User: The target is a Streptomyces MerR family transcriptional regulator, possibly one domain of it: MRIGDAAVAAGTTPRALRFYEERGLLPPPVRTASGQREYGAGEIARVRVIRDLLALGLTIEDLRGCADRLHLLEQDPPPRCGGGAPGAPVPGIVGDRLAALDAEIARLAALRANLARRAAGDGRCPPLSG
The starting minibinder is: GEEDEEEDARRLRLFERFADRVRRRARRGDRRAARVARFAERLFEGYLEDDAYFELFMRLLRRFLQ

Backbone model:
Amino acid sequence: MRIGDAAVAAGTTPRALRFYEERGLLPPPVRTASGQREYGAGEIARVRVIRDLLALGLTIEDLRGCADRLHLLEQDPPPRCGGGAPGAPVPGIVGDRLAALDAEIARLAALRANLARRAAGDGRCPPLSG
Amino acid sequence: GEEDEEEDARRLRLFERFADRVRRRARRGDRRAARVARFAERLFEGYLEDDAYFELFMRLLRRFLQ
């Protein structure tokens, strides 16, 4: 599959595919006799994993730190999250992302509490007229 | 084509040089640089999907280098 078709299959662009190769997130694809990149199902699956992790809020830099472990997340079902097992999925970057999400949740909770105090303290919220 | 691929490579190298400079300042405790680094990464992720993000990145780069 040529790079244009591969990009469509993975839901991305040729620019992204070339970038993932350059940054080591995607192994260099096989080249045709004319020098064009050739993508198989394994490459497409890996790109989908990269995109899923980015959609969860991980960064390109996070993924570079664990690029050789991304194949473990391509499995269906994915391997069990086990502490201390060799080849375990990327616990460091997941832990960092979870901490960032916890901080965001705390900030939103404070915002919500502040809004609730204003509504209660005002006491003049107009009633919903039917 | 090959001209588009070469242009993408030039732009990616510019992103990398900028990111390295900003990260070095952030490691020295520059909070503005830390904020800029996160913003630049978001613009770069957008650039992977949309050319328009490159102009936004160039505006950020010019303002930060001044």
């Amino acid at each position: 599959m040529r790079i244009g078709d591969a990009a469509v299959a993975a839901g991305t662009t040729p620019r992204a595919l070339r970038f993932y190769e350059e940054r080591g997130l995607l192994p260099p694809p096989v080249r045709t006799a004319s020098g064009q990149r050739e993508y198989g199902a394994g490459e497409i699956a890996r790109v989908r994993v990269i995109r899923d992790l980015l959609a969860l809020g991980l960064t390109i830099e996070d993924l570079r730190g664990c690029a050789d472990r991304l194949h473990l997340l391509e499995q269906d079902p994915p391997p069990r999250c086990g502490g201390g097992a060799p080849g375990a999925p990327v616990p460091g970057i997941v832990g960092d992302r979870l901490a960032a999400l916890d901080a965001e949740i705390a900030r939103l909770a404070a915002l919500r509490a502040n809004l609730a105090r204003r509504a209660a303290g005002d006491g003049r919220c107009p009633p919903l007229s039917g | 084509g090959e001209e588009d691929e070469e242009e993408d490579a030039r732009r990616l190298r510019l992103f990398e040089r900028f990111a390295d400079r900003v990260r070095r300042r952030a490691r020295r405790g520059d909070r503005r640089a830390a904020r800029v680094a996160r913003f630049a990464e978001r613009l770069f992720e957008g650039y992977l999907e949309d050319d328009a993000y490159f102009e936004l990145f160039m505006r950020l780069l010019r303002r930060f280098l001044q």
Where do they meet?

Reply: The binder's first two helices lie against target Arg15, Arg18 and Phe19 and reach across to Thr59 and Glu61. All structures and binding outcomes here come from computation, not experiment.

User: Binder Leu12, in the first helix, rests against target Phe19. What does p.Leu12Ile do?

Reply: The modelled interface improves, making this the parent. Ile12 keeps the Phe19 contact, and binder Leu48 now meets target Arg15. Branching closer to the backbone may adjust the fit while keeping the position hydrophobic.

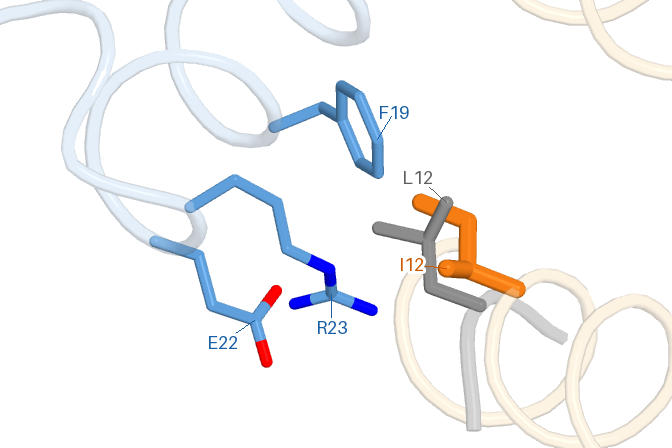
p.Leu12Ile near target Phe19, with the old side chain gray, the new one orange and target residues blue. The close-ups each come from a single predicted structure, whose polar contacts are dashed; a bond that most other predictions lack is treated as absent in the text.

User: What about p.Asp8Lys + p.Ile12Trp + p.Glu16Gln? Asp8 pairs with target Arg15 and Arg18, Ile12 touches Phe19, and Glu16 pairs with target Arg23.

Reply: This variant is far less likely to bind, by the model, and has no reliable placement. Lost charge pairing or tryptophan's bulk could be responsible.

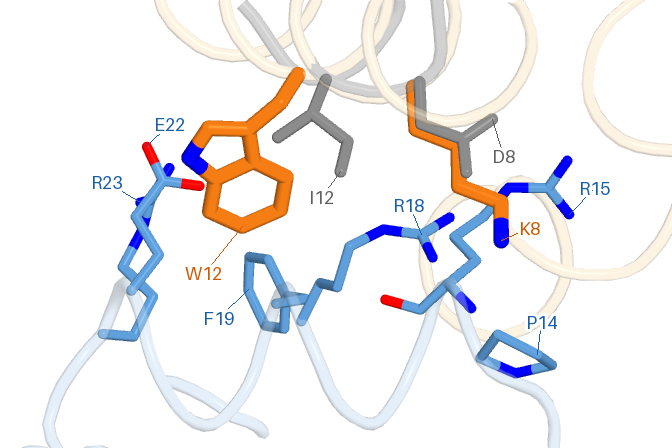
p.Ile12Trp and p.Asp8Lys overlaid on the parent's pose, near target Arg15, Arg18 and Phe19.

User: In p.Phe18Leu + p.Glu45Gln, Phe18 has no consistent target contact, while Glu45, in the second helix, grazes target Thr59 and Ile60.

Reply: The pair is predicted to be helpful and is carried forward. Leu18 also stays off the target, Gln45 settles against target Leu54, and binder Glu41 gains a hydrogen bond to the Ile60 backbone. A neutral amide may suit this hydrophobic patch better than a charge, though neither change is tested alone.

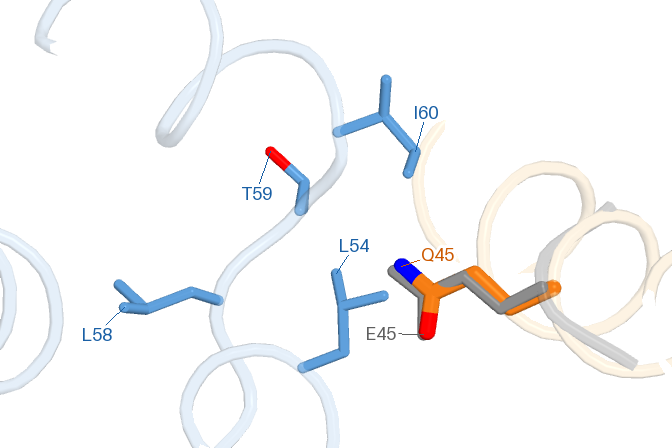
p.Glu45Gln near target Leu54, Thr59 and Ile60, with the old binder overlaid on the new pose.

User: How does p.Gly29Ser + p.Arg38Leu fare? Neither Gly29, in a loop, nor Arg38, in the second helix, steadily touches the target.

Reply: The modelled interface deteriorates sharply, leaving no dependable pose, so the parent stays. Contacts don't explain it; the loop may need glycine's flexibility.

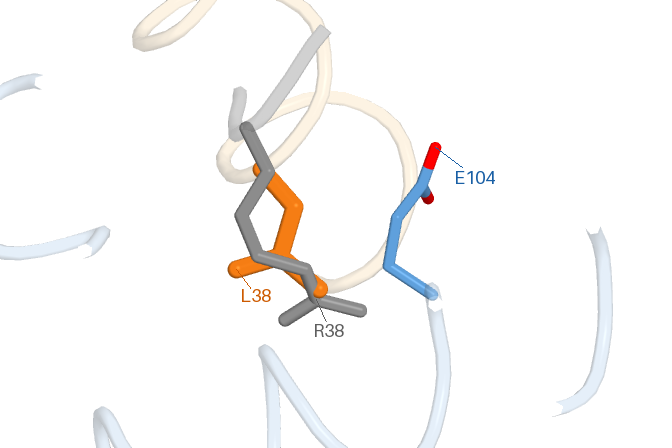
p.Arg38Leu near target Glu104.

User: Binder Leu48 sits against target Arg15, Ala16 and Phe19, and its backbone hydrogen-bonds to Thr13. What happens with p.Leu48Phe?

Reply: It is predicted to be very harmful, with no convincing complex. A rigid ring probably fits poorly in the space leucine fills.

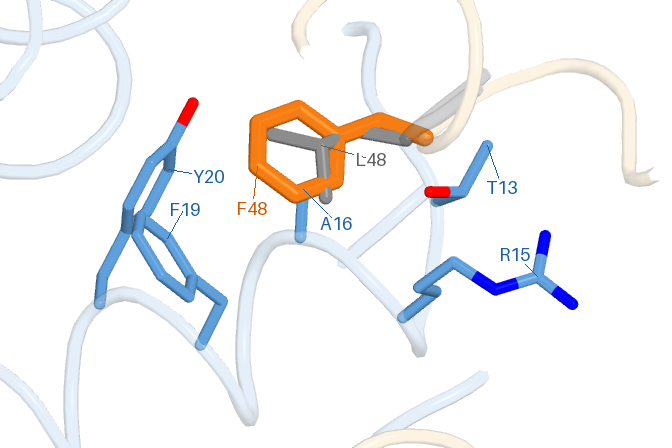
p.Leu48Phe among target Thr13, Arg15, Ala16 and Phe19.

User: Take p.Glu5Trp + p.Glu16Trp + p.Asp50Tyr. Glu5 touches target Arg18 and pairs with Arg37, Glu16 pairs with target Arg23, and loop residue Asp50 brushes Arg15.

Reply: By the model, binding becomes much less likely, and the pose is uncertain. Trading acids for aromatics plausibly weakens the attraction to these arginines.

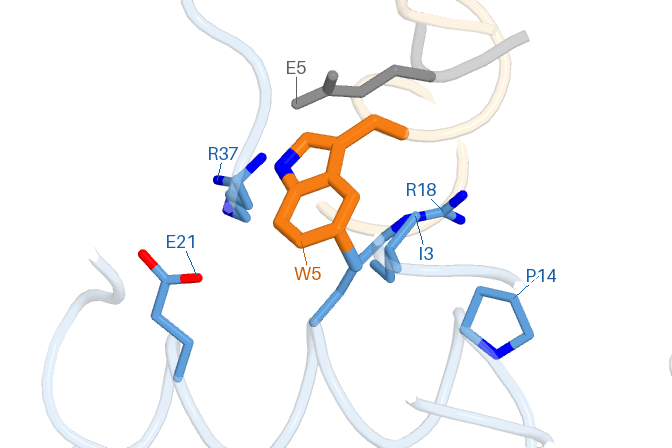
p.Glu5Trp near target Arg18 and Arg37.

User: And p.Glu16Ala + p.Arg23Gly + p.Gln45Met? Glu16 pairs with target Arg23, the binder's own Arg23 has no steady contact in this parent, and Gln45 touches target Leu54.

Reply: The modelled interface deteriorates badly, with no trustworthy placement. Alanine cannot form the salt bridge, glycine may loosen the first helix, and methionine lacks the amide. Any could matter.

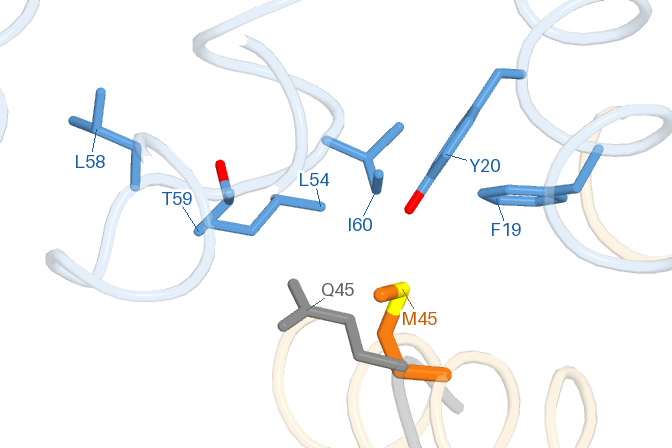
p.Gln45Met near target Leu54, Leu58 and Ile60.

User: What of p.Gly29Ser + p.Arg38Gln, at those same two positions without steady contacts?

Reply: This is predicted to be strongly harmful, and no pose is reliable. With leucine and glutamine at 38 faring alike, the shared Ser29 is a suspect, but it is never isolated.

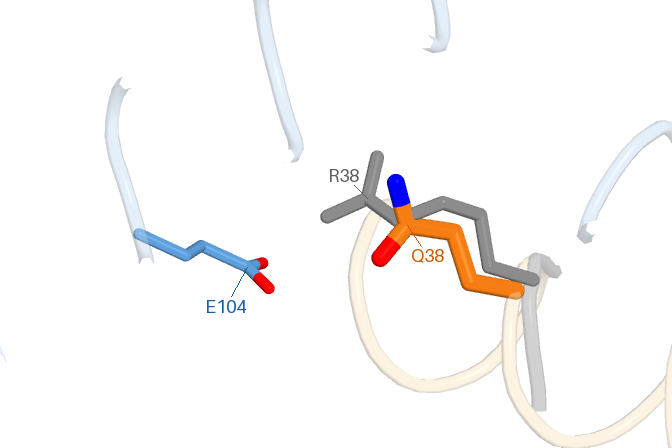
p.Arg38Gln near target Glu104.

User: Consider p.Glu16Asp + p.Arg38Tyr + p.Glu41Asp. Glu16 pairs with target Arg23, Arg38 lacks a steady partner, and Glu41 touches target Thr59 and bonds to the Ile60 backbone.

Reply: This variant is more likely to bind, by the model, and becomes the parent. Asp16 keeps its salt bridge. Tyr38 hydrogen-bonds to the target's Gly57 backbone and lies against Thr59 and Arg97. Asp41 touches Thr59 and Ile60 and bonds to the backbones of Ile60 and Glu61. Binder Arg23 regains its starting salt bridge with Glu61, though close to the like-charged target Arg64.

The shorter acid may cap the target helix beginning at Ile60 while tyrosine grips the preceding loop, but the credit cannot be divided.

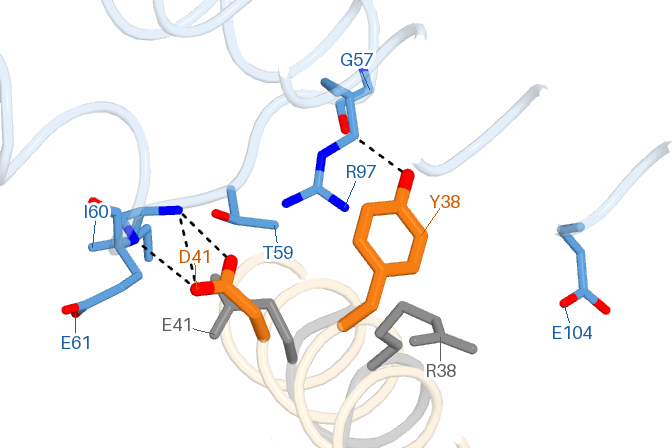
p.Glu41Asp and p.Arg38Tyr near target Gly57, Thr59, Ile60, Glu61 and Arg97.

User: Binder Phe44 nestles against target Phe19 and Ile60. What does p.Phe44Tyr do?

Reply: The modelled interface deteriorates severely, and the binder has no clear placement. The added hydroxyl probably lands in a hydrophobic spot without room or a bonding partner.

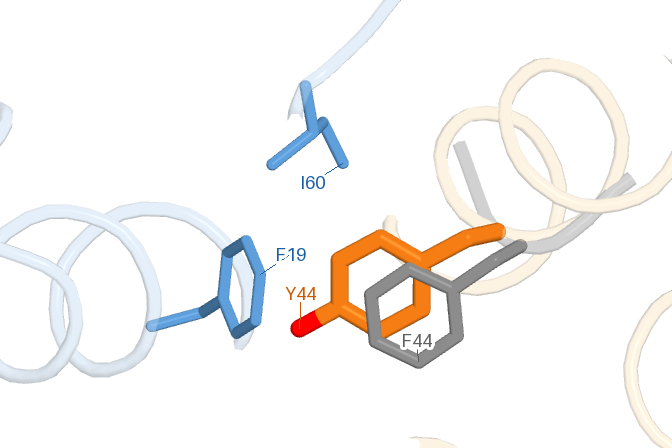
p.Phe44Tyr overlaid on the parent's pose, near target Phe19 and Ile60.

User: How about p.Glu5Asn + p.Arg31His + p.Glu49Gln? Glu5 now pairs with target Arg18, Arg31 skims Ala103, and Glu49 hydrogen-bonds to Thr12 and pairs with Arg51.

Reply: Binding is far less likely, by the model, with no settled pose. Amides can hydrogen-bond but cannot replace salt bridges, which may explain it; a role for His31 remains possible.

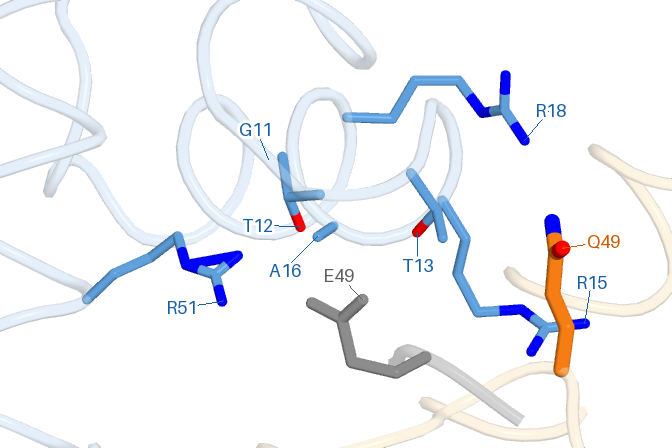
p.Glu49Gln overlaid on the parent's pose, near target Thr12 and Arg51.

User: Binder Ile12 still leans on target Phe19. What happens with p.Ile12Thr?

Reply: The change is predicted to be very harmful. Thr12 still touches Phe19, but binder Leu48 loses its contact with target Tyr20, and Glu49 its salt bridge with Arg51. A smaller, polar side chain may support the surrounding interface less well.

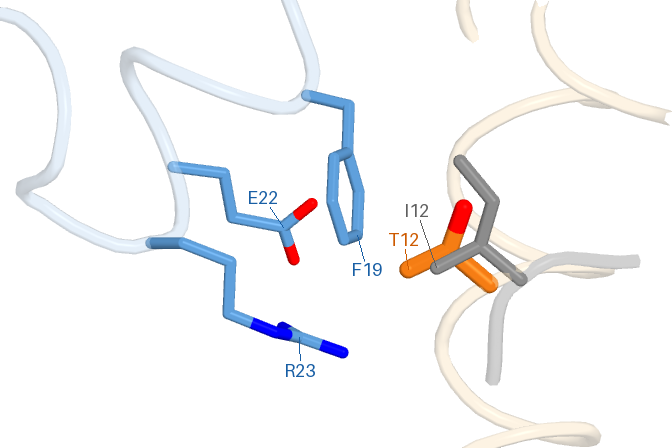
p.Ile12Thr near target Phe19, Glu22 and Arg23.

User: Binder Phe57, in the third helix, makes no steady target contact. What about p.Phe57Ala?

Reply: The modelled interface deteriorates greatly, with no credible pose. Target contacts offer no explanation; the ring may support the binder's own core.

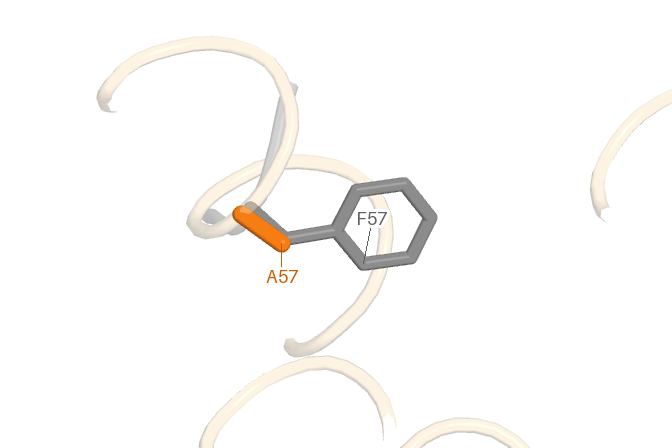
p.Phe57Ala overlaid on the parent's pose, with no target residue near enough to draw.

User: In p.Glu5Tyr + p.Ile12Arg + p.Glu49Ile, the old residues meet target Arg18, Phe19, and Thr12 with Arg51, respectively.

Reply: This variant is much less likely to bind, by the model, and its placement is unresolved. Removing acids and putting a positive charge beside Phe19 probably both suit this arginine-rich surface poorly.

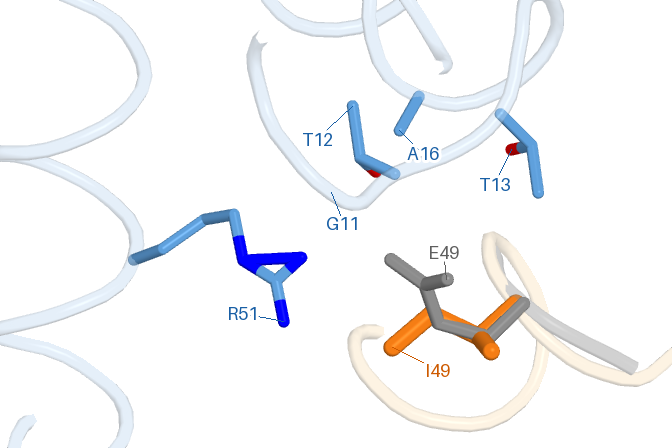
p.Glu49Ile overlaid on the parent's pose, near target Thr12 and Arg51.

User: What about p.Asp41Tyr + p.Gln45Trp? Asp41 bonds to the target backbone at Ile60 and Glu61. Gln45 now touches Leu54 and Ile60 and bonds to the Leu58 backbone.

Reply: Together they are predicted to be highly harmful, giving no reliable complex. Large rings likely cannot reproduce these close backbone hydrogen bonds.

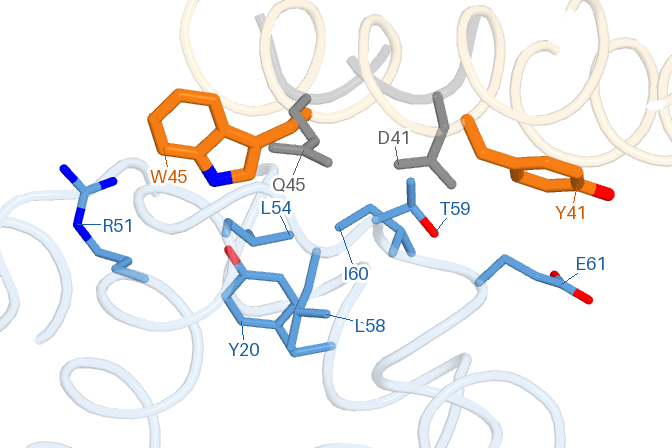
p.Asp41Tyr and p.Gln45Trp near target Leu54, Leu58, Ile60 and Glu61.

User: Take p.Asp8Lys + p.Tyr38Phe + p.Tyr47Pro. Asp8 pairs with target Arg15 and Arg18, and Tyr38 bonds to Gly57. Tyr47 lies against Arg15 and bonds to it through its own backbone.

Reply: The modelled interface deteriorates drastically. The binder adopts a different pose, where Lys8 and Phe38 have no steady contacts and Pro47 just grazes target Leu72. Charge reversal, the missing hydroxyl or a proline-distorted helix could each contribute.

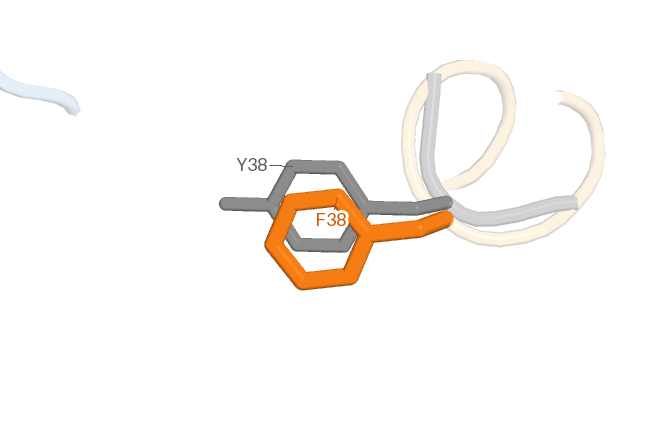
p.Tyr38Phe with the old binder overlaid on the new pose and no target residue near enough to draw.

User: And p.Tyr38Trp + p.Asp41Tyr + p.Tyr47Glu? Tyr38 and Asp41 hold the target's Gly57 to Glu61 stretch, and Tyr47 rests on Arg15.

Reply: By the model, it is far less likely to bind, with no firm placement. Disrupted backbone bonding is a plausible cause. Glu47 might pair with Arg15, but any benefit is hidden in this combination.

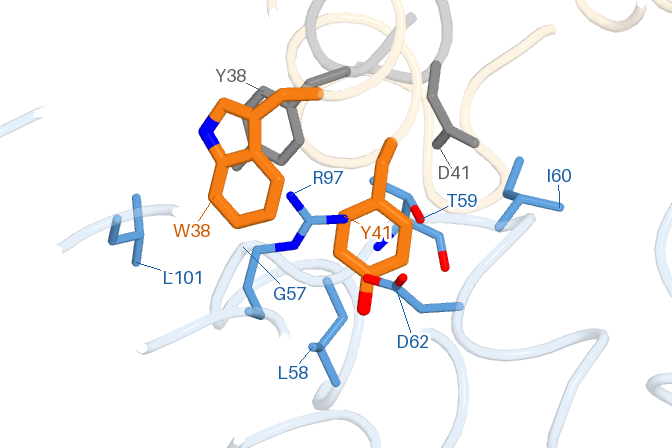
p.Tyr38Trp and p.Asp41Tyr overlaid on the parent's pose, near target Gly57, Thr59, Ile60 and Arg97.

User: What does p.Ile12Thr + p.Phe57Ala do? Ile12 touches target Phe19, while Phe57 has no steady target partner.

Reply: The combination is predicted to be very harmful and yields no dependable pose. Each change fares poorly alone, and neither appears to compensate for the other.

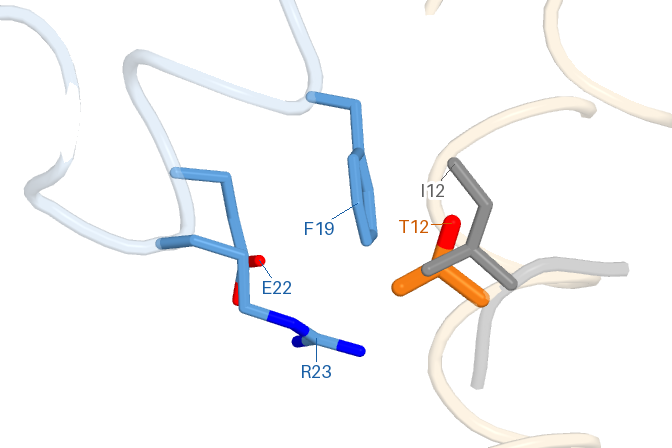
p.Ile12Thr near target Phe19, Glu22 and Arg23.

User: Which design is best overall?

Reply: The current parent, carrying p.Leu12Ile + p.Glu16Asp + p.Phe18Leu + p.Arg38Tyr + p.Glu41Asp + p.Glu45Gln. Its interface is confidently modelled, and it is predicted to be far more likely to bind than the start.
Its sequence is: GEEDEEEDARRIRLFDRLADRVRRRARRGDRRAARVAYFADRLFQGYLEDDAYFELFMRLLRRFLQ

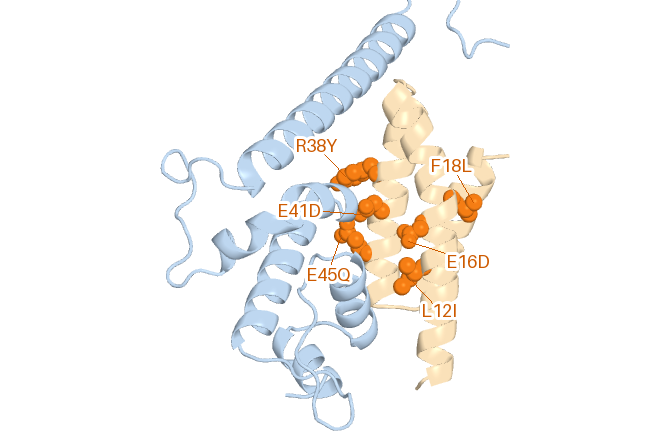
The whole final complex, with the target pale blue, the binder pale orange and side chains that differ from the start as orange spheres.

User: What does this target want from a binder?

Reply: The predictions favor a closely fitted hydrophobic center around target Phe19, made of binder Ile12, Phe44 and Leu48. Single changes support this most directly: threonine at 12, tyrosine at 44 and phenylalanine at 48 are each predicted to be very harmful.

Around that center, they favor acids at binder positions 5, 8, 16, 49 and 51, facing target Arg15, Arg18, Arg23 and Arg51, with Tyr47 against Arg15. Along the target's Leu54 to Glu61 stretch, they favor side chains that hydrogen-bond to backbone: Tyr38, Asp41, Arg42 and Gln45. These preferences rest on combined changes or modelled contacts, so they are less certain.

The predictions argue against removing those acids, putting bulky rings at 41 and 45, or stripping binder Phe57, which seems to matter without steadily touching the target.